# A minibinder and its interface with a cyanobacterial protein

The target was a putative restriction endonuclease domain-containing protein from Cyanobacteriota.

Target sequence: MTQAKQQFSTFEAYFEWSSDCSDTVRYELVDGELIELPPESEPNTAIATFLLVQFMNAGIPLRLLKPYQCEVQVRVLQFGDAQNRYPDLTVLREEHLPLTRKRLTIKLDMPPPQLAVEIVSPSSEERDYERKRDQYADIGISEYWIVDPIAQAVTVLEWVNGTYQIVGRFNGSERIVSPTVSNLQLTPEQIFQAAV

The binder was a miniprotein of 77 residues.

Starting design: VIIEWRANRGRAYRLDLTEEEAELFERALEIGEREGYEVTPSQAAYVLRMYLARGSGETFEEFLQRLMRSGQFRRRR

In silico complex, binder last:
């Protein structure tokens, strides 16, 4: 017996449906279909948690630091793109707090987050991170981090005039430079040691 | 009808559409231009896919305009 797949013609229809859902599953909406996201791995969870602490210690208010659970509405730019994403860590703006009191979703009619972090997973393809990079640039997220435990590198990108420009590609004991978190004292080896 | 395009970073896409579907694909690009929105070939393919799957009573133009109001497309500068 085959269950009918849930189909939504717009993000708004999905948003209304999911607001009434009682489950804790994260969904991406792809071509009108719900795609369940798998649970996050323990090492990547450790990295995201570590980054949250480091950003907090560098002066970002804890209430703005959202690991995994911040849904970000994006535009379909390429065929097969999801209409929503869940960065491994999202740094909100203060104005987001009243807008997301009932549900942690940043919609297209809201300001974009300050910063998004994606941690590379062995099960993900490189082109999936290219799609996210383009989509985050499209909505104007000010800073984007690609944290790659496989390559042991952190790439920091800054939004400039509609596109991302590389601030730096850091590895080992190099101090990571973040325009948003300017007094951050953090190295890639510290990040990746948190996953051990 | 074969429609091909290249997206960001050079990725190639190819769709084999009926004549009717190809007309709708081109109309998406034309309406985007007319209404002052950026609609790429990838986005036109997305709109077509969603329209054909809906089963609704909306015309294609009505559906596309609803997506425009929802913010799916950026306005041209």
């Amino acid at each position: 017996m085959t269950q009918a797949k849930q189909q939504f013609s717009t993000f708004e229809a999905y948003f209304e449906w999911s607001s009434d859902c009682s489950d804790t599953v994260r969904y991406e909406l792809v071509d009108g279909e719900l795609i369940e996201l798998p649970p996050e791995s323990e090492p990547n969870t450790a990295i995201a948690t570590f980054l949250l602490v480091q950003f907090m210690n560098a002066g970002i208010p804890l209430r703005l630091l959202k690991p995994y659970q911040c849904e970000v509405q994006v535009r379909v730019l390429q065929f097969g793109d999801a209409q929503n994403r869940y960065p491994d860590l999202t740094v909100l703006r203060e104005e987001h707090l009243p807008l997301t009191r009932k549900r942690l979703t940043i919609k297209l009619d809201m300001p974009p987050p300050q910063l998004a972090v994606e941690i590379v997973s062995p099960s993900s393809e490189e082109r999936d991170y290219e799609r996210k990079r383009d989509q985050y640039a499209d909505i104007g997220i000010s800073e984007y981090w690609i944290v790659d435990p496989i390559a042991q590198a952190v790439t920091v990108l800054e939004w400039v005039n509609g596109t991302y420009q590389i601030v730096g590609r850091f590895n080992g004991s190099e101090r990571i430079v973040s325009p948003t978190v300017s007094n951050l004292q953090l190295t890639p080896e510290q990040i990746f040691q948190a996953a051990v | 009808v074969i429609i091909e395009w290249r997206a960001n970073r050079g990725r190639a896409y190819r769709l084999d559409l009926t004549e009717e579907e190809a007309e709708l694909f081109e109309r998406a690009l034309e309406i985007g231009e007319r209404e002052g929105y950026e609609v790429t070939p990838s986005q036109a393919a997305y709109v077509l896919r969603m329209y054909l799957a809906r089963g609704s009573g909306e015309t294609f133009e009505e559906f596309l305009q609803r997506l425009m109001r929802s913010g799916q497309f950026r306005r041209r500068r």

The site on the target consisted largely of loops, including Gln7 to Thr10, Asp31 and Gly32, and Arg75 to Phe79. Helices contributed charged residues such as Glu12, Arg127, Asp134 and Asp138.

All structures were computed, and every effect on binding was judged from a prediction model's assessment of the interface, not measured. Each mutant was made from, and compared with, the working design, meaning the best design up to that point.

## Helices 2 and 3, strand 2 and the C-terminal loop

The first mutant combined S70Y in the binder's helix 3 with Q72D and F73E in the following loop. The starting design could not be placed reliably on the target, so the original residues had no assignable contacts. The mutant came out behind in the prediction. Its placement was also uncertain, leaving no way to tell whether the new ring or the added negative charges mattered.

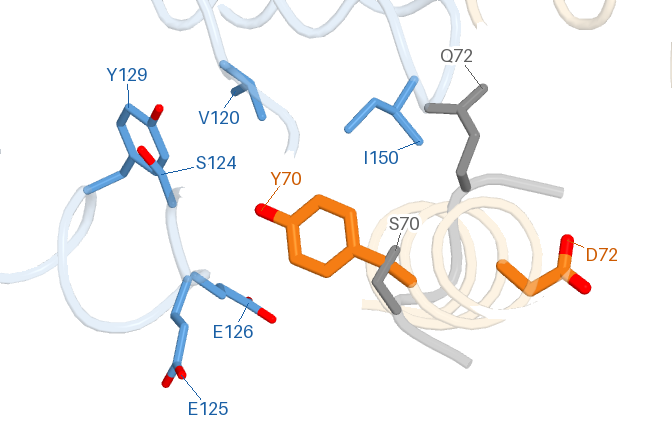
S70Y and Q72D, with the old binder laid onto the new pose, showing old side chains in gray, new ones in orange and target residues, including Glu125, Glu126 and Tyr129, in blue. The close-ups each come from a single predicted structure, whose polar contacts are dashed; some don't hold up in repeat predictions, and the text doesn't count them.

Y13L exchanged an aromatic residue in the binder's strand 2, with no established partner, for a smaller aliphatic one. This was expected to reduce affinity. The ring and its hydroxyl were gone, but without a dependable complex the loss could not be traced to a contact.

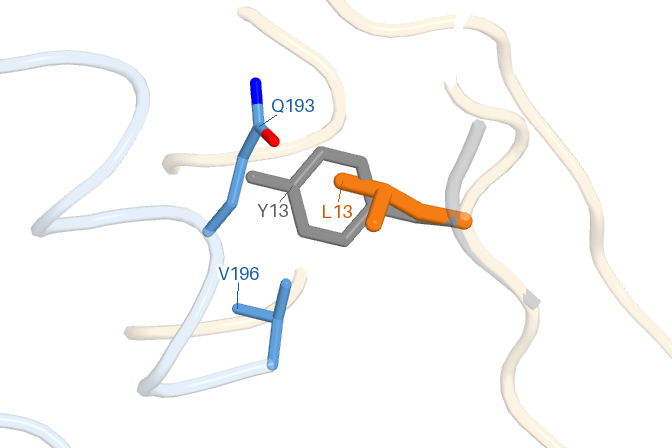
Y13L near target Gln193 and Val196, with the old binder laid onto the new pose.

In the binder's helix 2, Q43M replaced a polar amide of unknown contacts with a hydrophobic side chain of similar length. The mutant was expected to be a weaker binder. Its position on the target remained unresolved and offered no explanation.

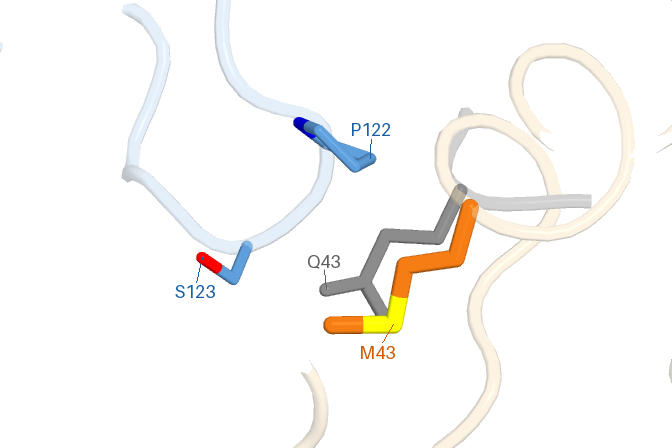
Q43M near target Pro122 and Ser123, with the old binder superimposed on the new pose.

L67H put histidine in helix 3, in place of a leucine whose partners were likewise undefined. The prediction was essentially unchanged. No reliable binding mode emerged, and leucine was retained.

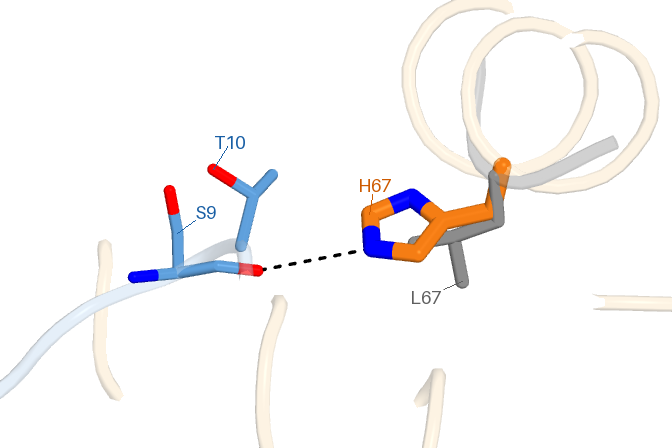
L67H with target Ser9 and Thr10.

The next mutant made two helix 2 arginines hydrophobic, R49I and R54L, and added S70E. None of the old residues had a trustworthy contact. Together the substitutions were expected to reduce affinity. The complex was still uncertain and their effects could not be separated, so the starting sequence remained the working design.

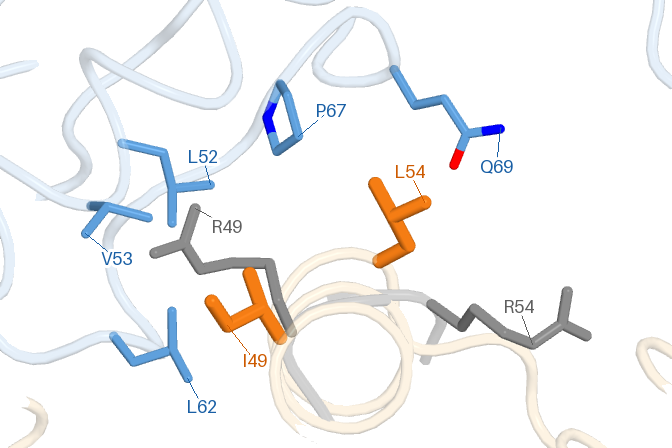
R49I and R54L near target Leu52, Val53 and Leu62, with the old binder laid onto the new pose.

## The helices and the target's N-terminal region

A53K replaced a helix 2 alanine, also without assigned contacts, with a long, positively charged side chain. This mutant came out ahead in the prediction and became the working design. The binder now had a credible placement, in which Lys53 donated a hydrogen bond to the backbone of target Asp31. Lysine probably supplied an anchor that a methyl group could not.

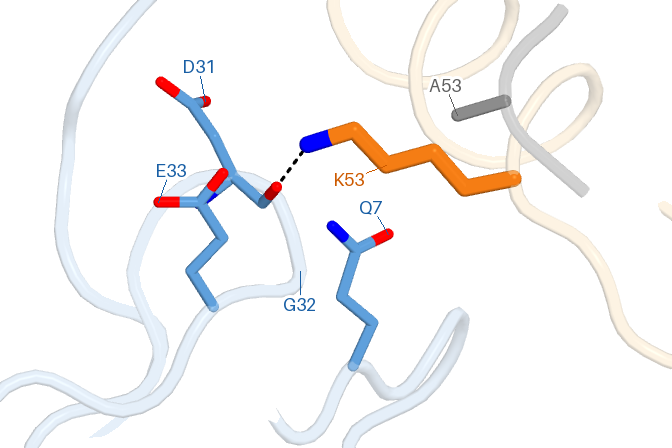
A53K with target Gln7, Asp31, Gly32 and Glu33.

About one helical turn away, M50R changed a methionine that rested against target Ser9, Asp31 and Gly32. The mutant was expected to be a far weaker binder. It could no longer be placed with confidence, suggesting that this version of the interface depended on the methionine's packing or could not accommodate a bulky charge there.

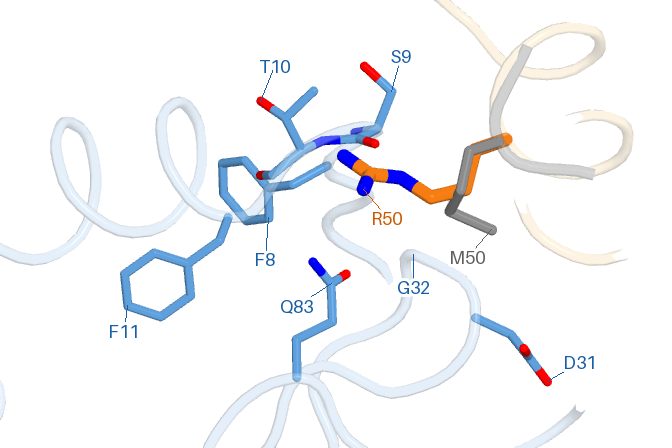
M50R laid onto the earlier design's pose, with target residues including Ser9, Asp31 and Gly32.

S70E was then made alone, at a serine that only grazed target Glu12 and Leu108. It was expected to enhance affinity greatly and was carried forward. Binder Glu70 lay against target Glu12, so its longer reach may have improved the fit, although contact between two acidic residues hardly explained so large a gain. The same substitution had appeared earlier in a losing triple mutant, a reminder that a group's outcome need not hold for each member.

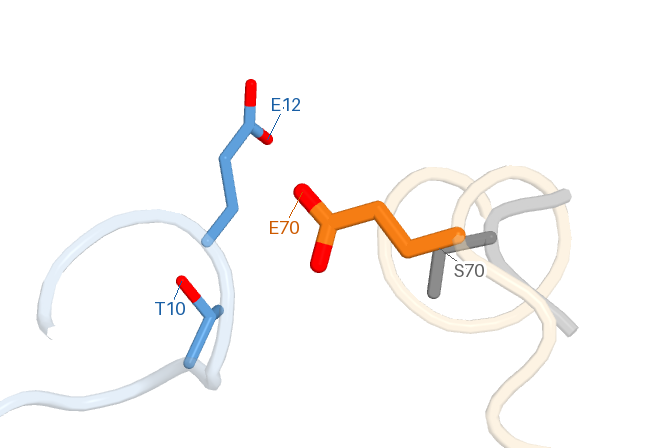
S70E with target Thr10 and Glu12.

R49D, R54T and L67S were introduced together. Binder Arg49 had formed a salt bridge with target Asp31 and leaned on Phe79, binder Arg54 had just brushed target Ser9, and binder Leu67 had contacted target Thr10. The mutant was expected to be a stronger binder, and all three substitutions entered the working design.

Binder Asp49 kept the contact with target Phe79 but brought a like charge near Asp31. Binder Thr54 settled against target Ser9, while binder Ser67 had no lasting partner. Target Thr10 lost its contact with binder Phe63 and instead met binder Glu70 through packing and a hydrogen bond, and binder Gln72 gained contact with target Arg75. This rearrangement may have outweighed the lost salt bridge, but no single substitution could be credited.

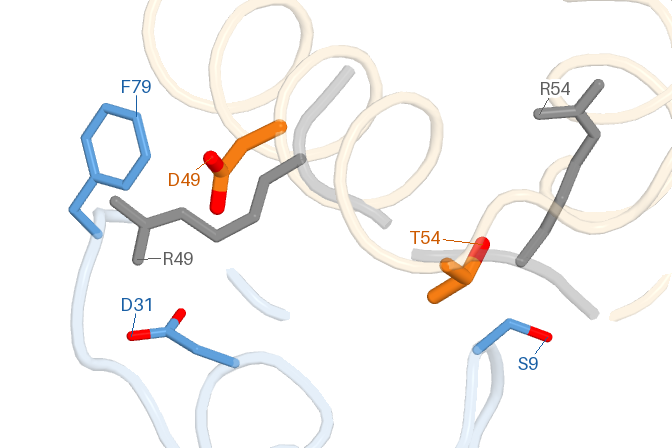
R49D and R54T with target Ser9, Asp31 and Phe79.

## The target loop from Arg75 to Phe79

Q72W altered a binder loop glutamine that lay against target Arg75 and Val76 and hydrogen bonded to the Val76 backbone. The mutant came out far behind in the prediction. Trp72 contacted target Thr10 instead. Hydrogen bonds from binder Glu70 to target Thr10 and from binder Tyr13 to target Arg127 disappeared, as did the contact of binder Phe63 with target Ser9. The large ring apparently abandoned the glutamine's role and disturbed other parts of the interface.

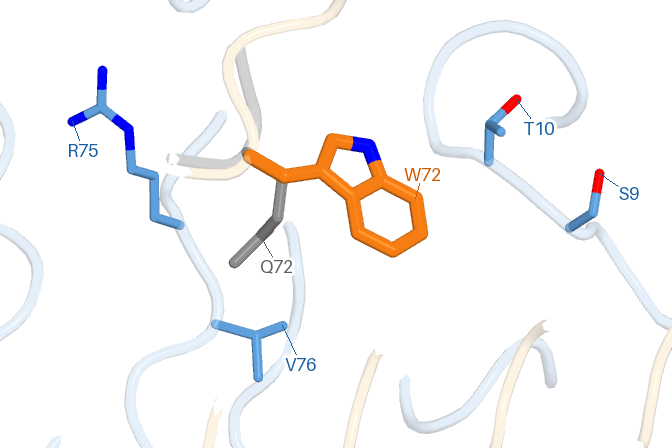
Q72W with target Ser9, Thr10, Arg75 and Val76.

Q72I replaced the same glutamine, the partner of target Arg75 and Val76, with a compact hydrophobic residue. It was expected to reduce affinity, though less severely than tryptophan. Ile72 scarcely reached target Arg75. Among other shifts, binder Tyr13 and Met50 lost their respective contacts with target Arg127 and Ser9, and binder Arg11 approached the like charge of target Arg131. Both replacements gave up the hydrogen bond to the target's Val76 backbone, suggesting that the glutamine amide mattered.

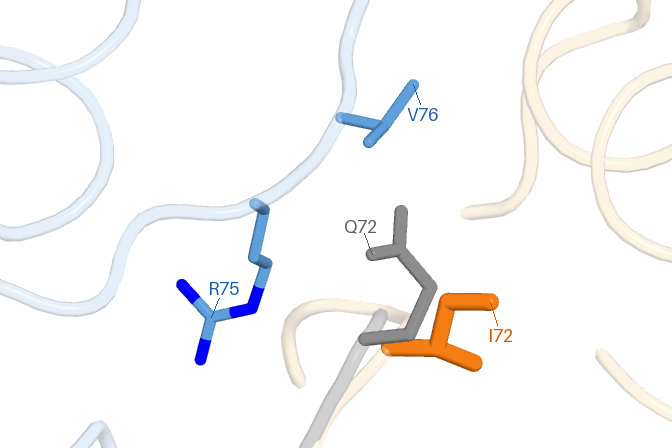
Q72I with target Arg75 and Val76.

Another mutant combined N8H, Y46Q and R74D. Binder Asn8, in strand 1, had made only glancing contact with target Gln78 and Asp134. Binder Tyr46, in helix 2, had rested on target Val76 and hydrogen bonded to Gln83. Binder Arg74, in the loop, had lain against the similarly charged target Arg75 and formed a salt bridge with Asp138.

The combination was expected to be a much weaker binder, and its placement became unreliable. Losing the tyrosine ring or reversing the charge opposite target Asp138 were plausible causes, but neither was tested alone.

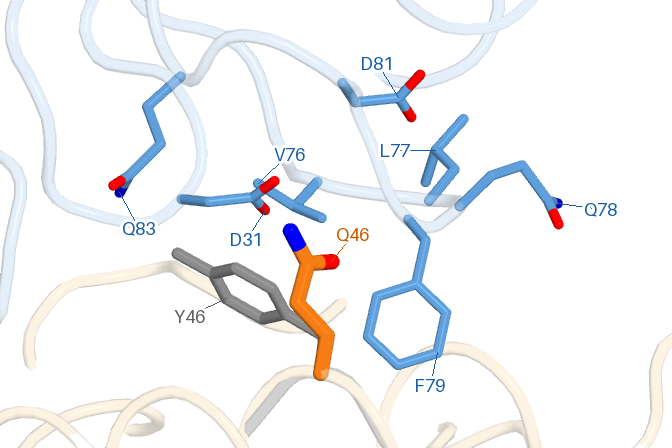
Y46Q laid onto the earlier design's pose, with target residues including Val76, Phe79 and Gln83.

A45V enlarged a helix 2 alanine that sat against target Phe79. In the prediction, this mutant came out behind. Despite its greater hydrophobic surface, Val45 made no persistent contact with the target. Its branched side chain, which is also less favorable in helices, probably fitted poorly where a methyl group had sufficed.

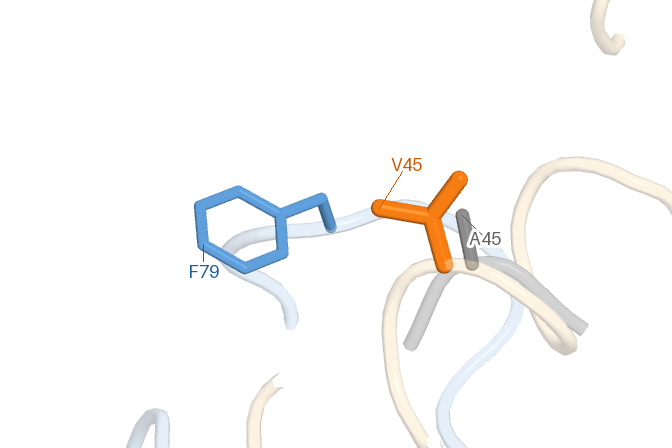
A45V with target Phe79.

## Binder positions 50 and 71

M50R was made again, now in the working design that included Asp49, Thr54, Ser67 and Glu70. The methionine still touched target Ser9, Asp31 and Gly32. This time the mutant came out about level in the prediction, and methionine was kept.

Arg50 hydrogen bonded to target Gln7 and the backbones of Phe8 and Asp31, and lay against Gly32. Some packing was gained elsewhere, but binder Lys53 lost its bond to target Asp31, so gains and losses may have cancelled. The earlier removal of the neighboring binder Arg49 and Arg54 may have made a positive charge easier to tolerate, though this was not isolated.

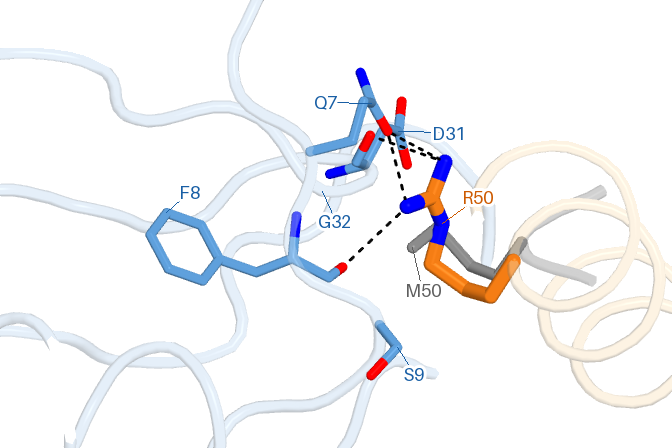
M50R with target Gln7, Phe8, Ser9, Asp31 and Gly32.

G71T added a side chain to a binder loop glycine whose backbone hydrogen bonded to target Arg75. The substitution was expected to reduce affinity sharply. Thr71 preserved that bond and gained contact with target Leu108, but the adjacent binder Gln72 lost its packing against target Val76. Glycine allows backbone shapes that threonine disfavors, so loop strain was a possible cause of a loss that the contacts only partly explained.

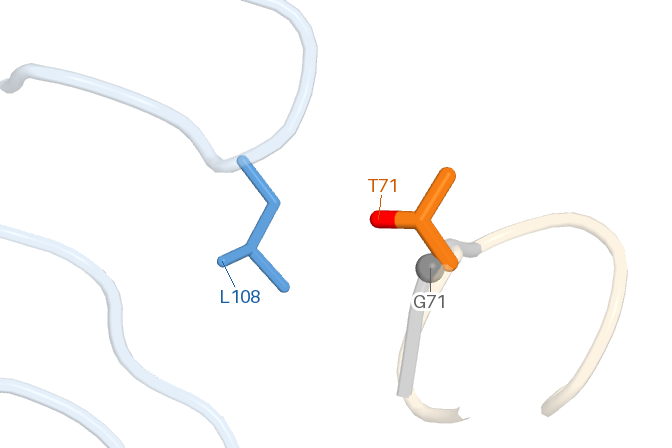
G71T with target Leu108.

M50K put lysine in place of the methionine lying against target Ser9, Asp31 and Gly32. This mutant was expected to be a weaker binder. Lys50 touched target Ser9 and bonded to its backbone, but did not engage Asp31 or Gly32. Binder Tyr46 and Lys53 lost their hydrogen bonds to target Gln83 and Asp31, respectively, and binder Thr54 left target Ser9. Lysine seemingly recovered less of what it displaced than arginine had in the same background.

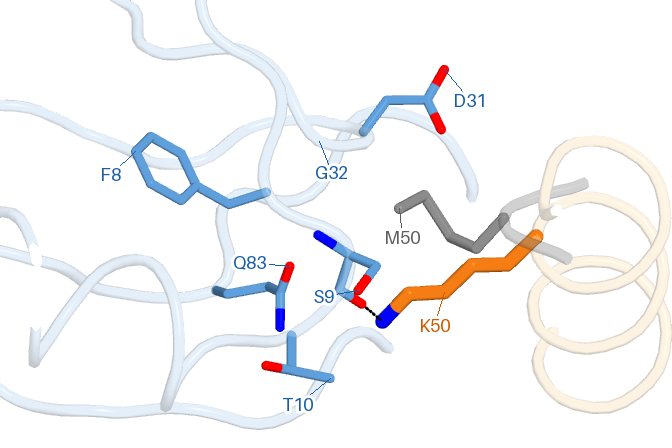
M50K with target residues including Ser9, Asp31, Gly32 and Gln83.

## The interface as a whole

The best design carried R49D, A53K, R54T, L67S and S70E. It was expected to be a far stronger binder than the starting design, and its interface was predicted with confidence.

Final design: VIIEWRANRGRAYRLDLTEEEAELFERALEIGEREGYEVTPSQAAYVLDMYLKTGSGETFEEFLQRSMREGQFRRRR

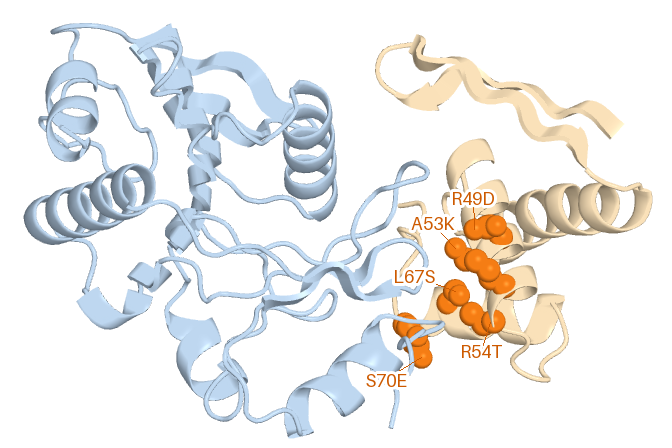
The final complex, with the target in pale blue, the binder in pale orange and side chains that differ from the start as orange spheres.

The predictions favored a binder whose helix 2 spanned several target loops. Toward one end, this meant a small alanine at binder position 45 against target Phe79, with tyrosine retained at 46 against target Val76 and Gln83. Further along, it meant methionine at 50 against target Ser9, Asp31 and Gly32, and lysine at 53 to reach the Asp31 backbone. The shorter, polar binder residues Asp49, Thr54 and Ser67 were favored as a set.

In helix 3 and the following loop, the predictions favored glutamate at 70 beside target Thr10 and Glu12, glycine at 71, and glutamine at 72 to bond with the target's Val76 backbone. Binder Gln43 bonded to the backbone of that same residue, and binder Tyr13 met target Phe79 and Arg127. Both were preferred over replacements lacking their polar groups, though only tested in the starting design. Binder Arg9 and Arg74 formed salt bridges with target Asp134 and Asp138, respectively, but their individual value was not established.

The predictions argued against branched residues at binder positions 45 and 71, hydrophobic residues at 72, and the combination of N8H, Y46Q and R74D. A positive charge at 50 was neutral at best and, depending on its surroundings, could be very costly to predicted affinity.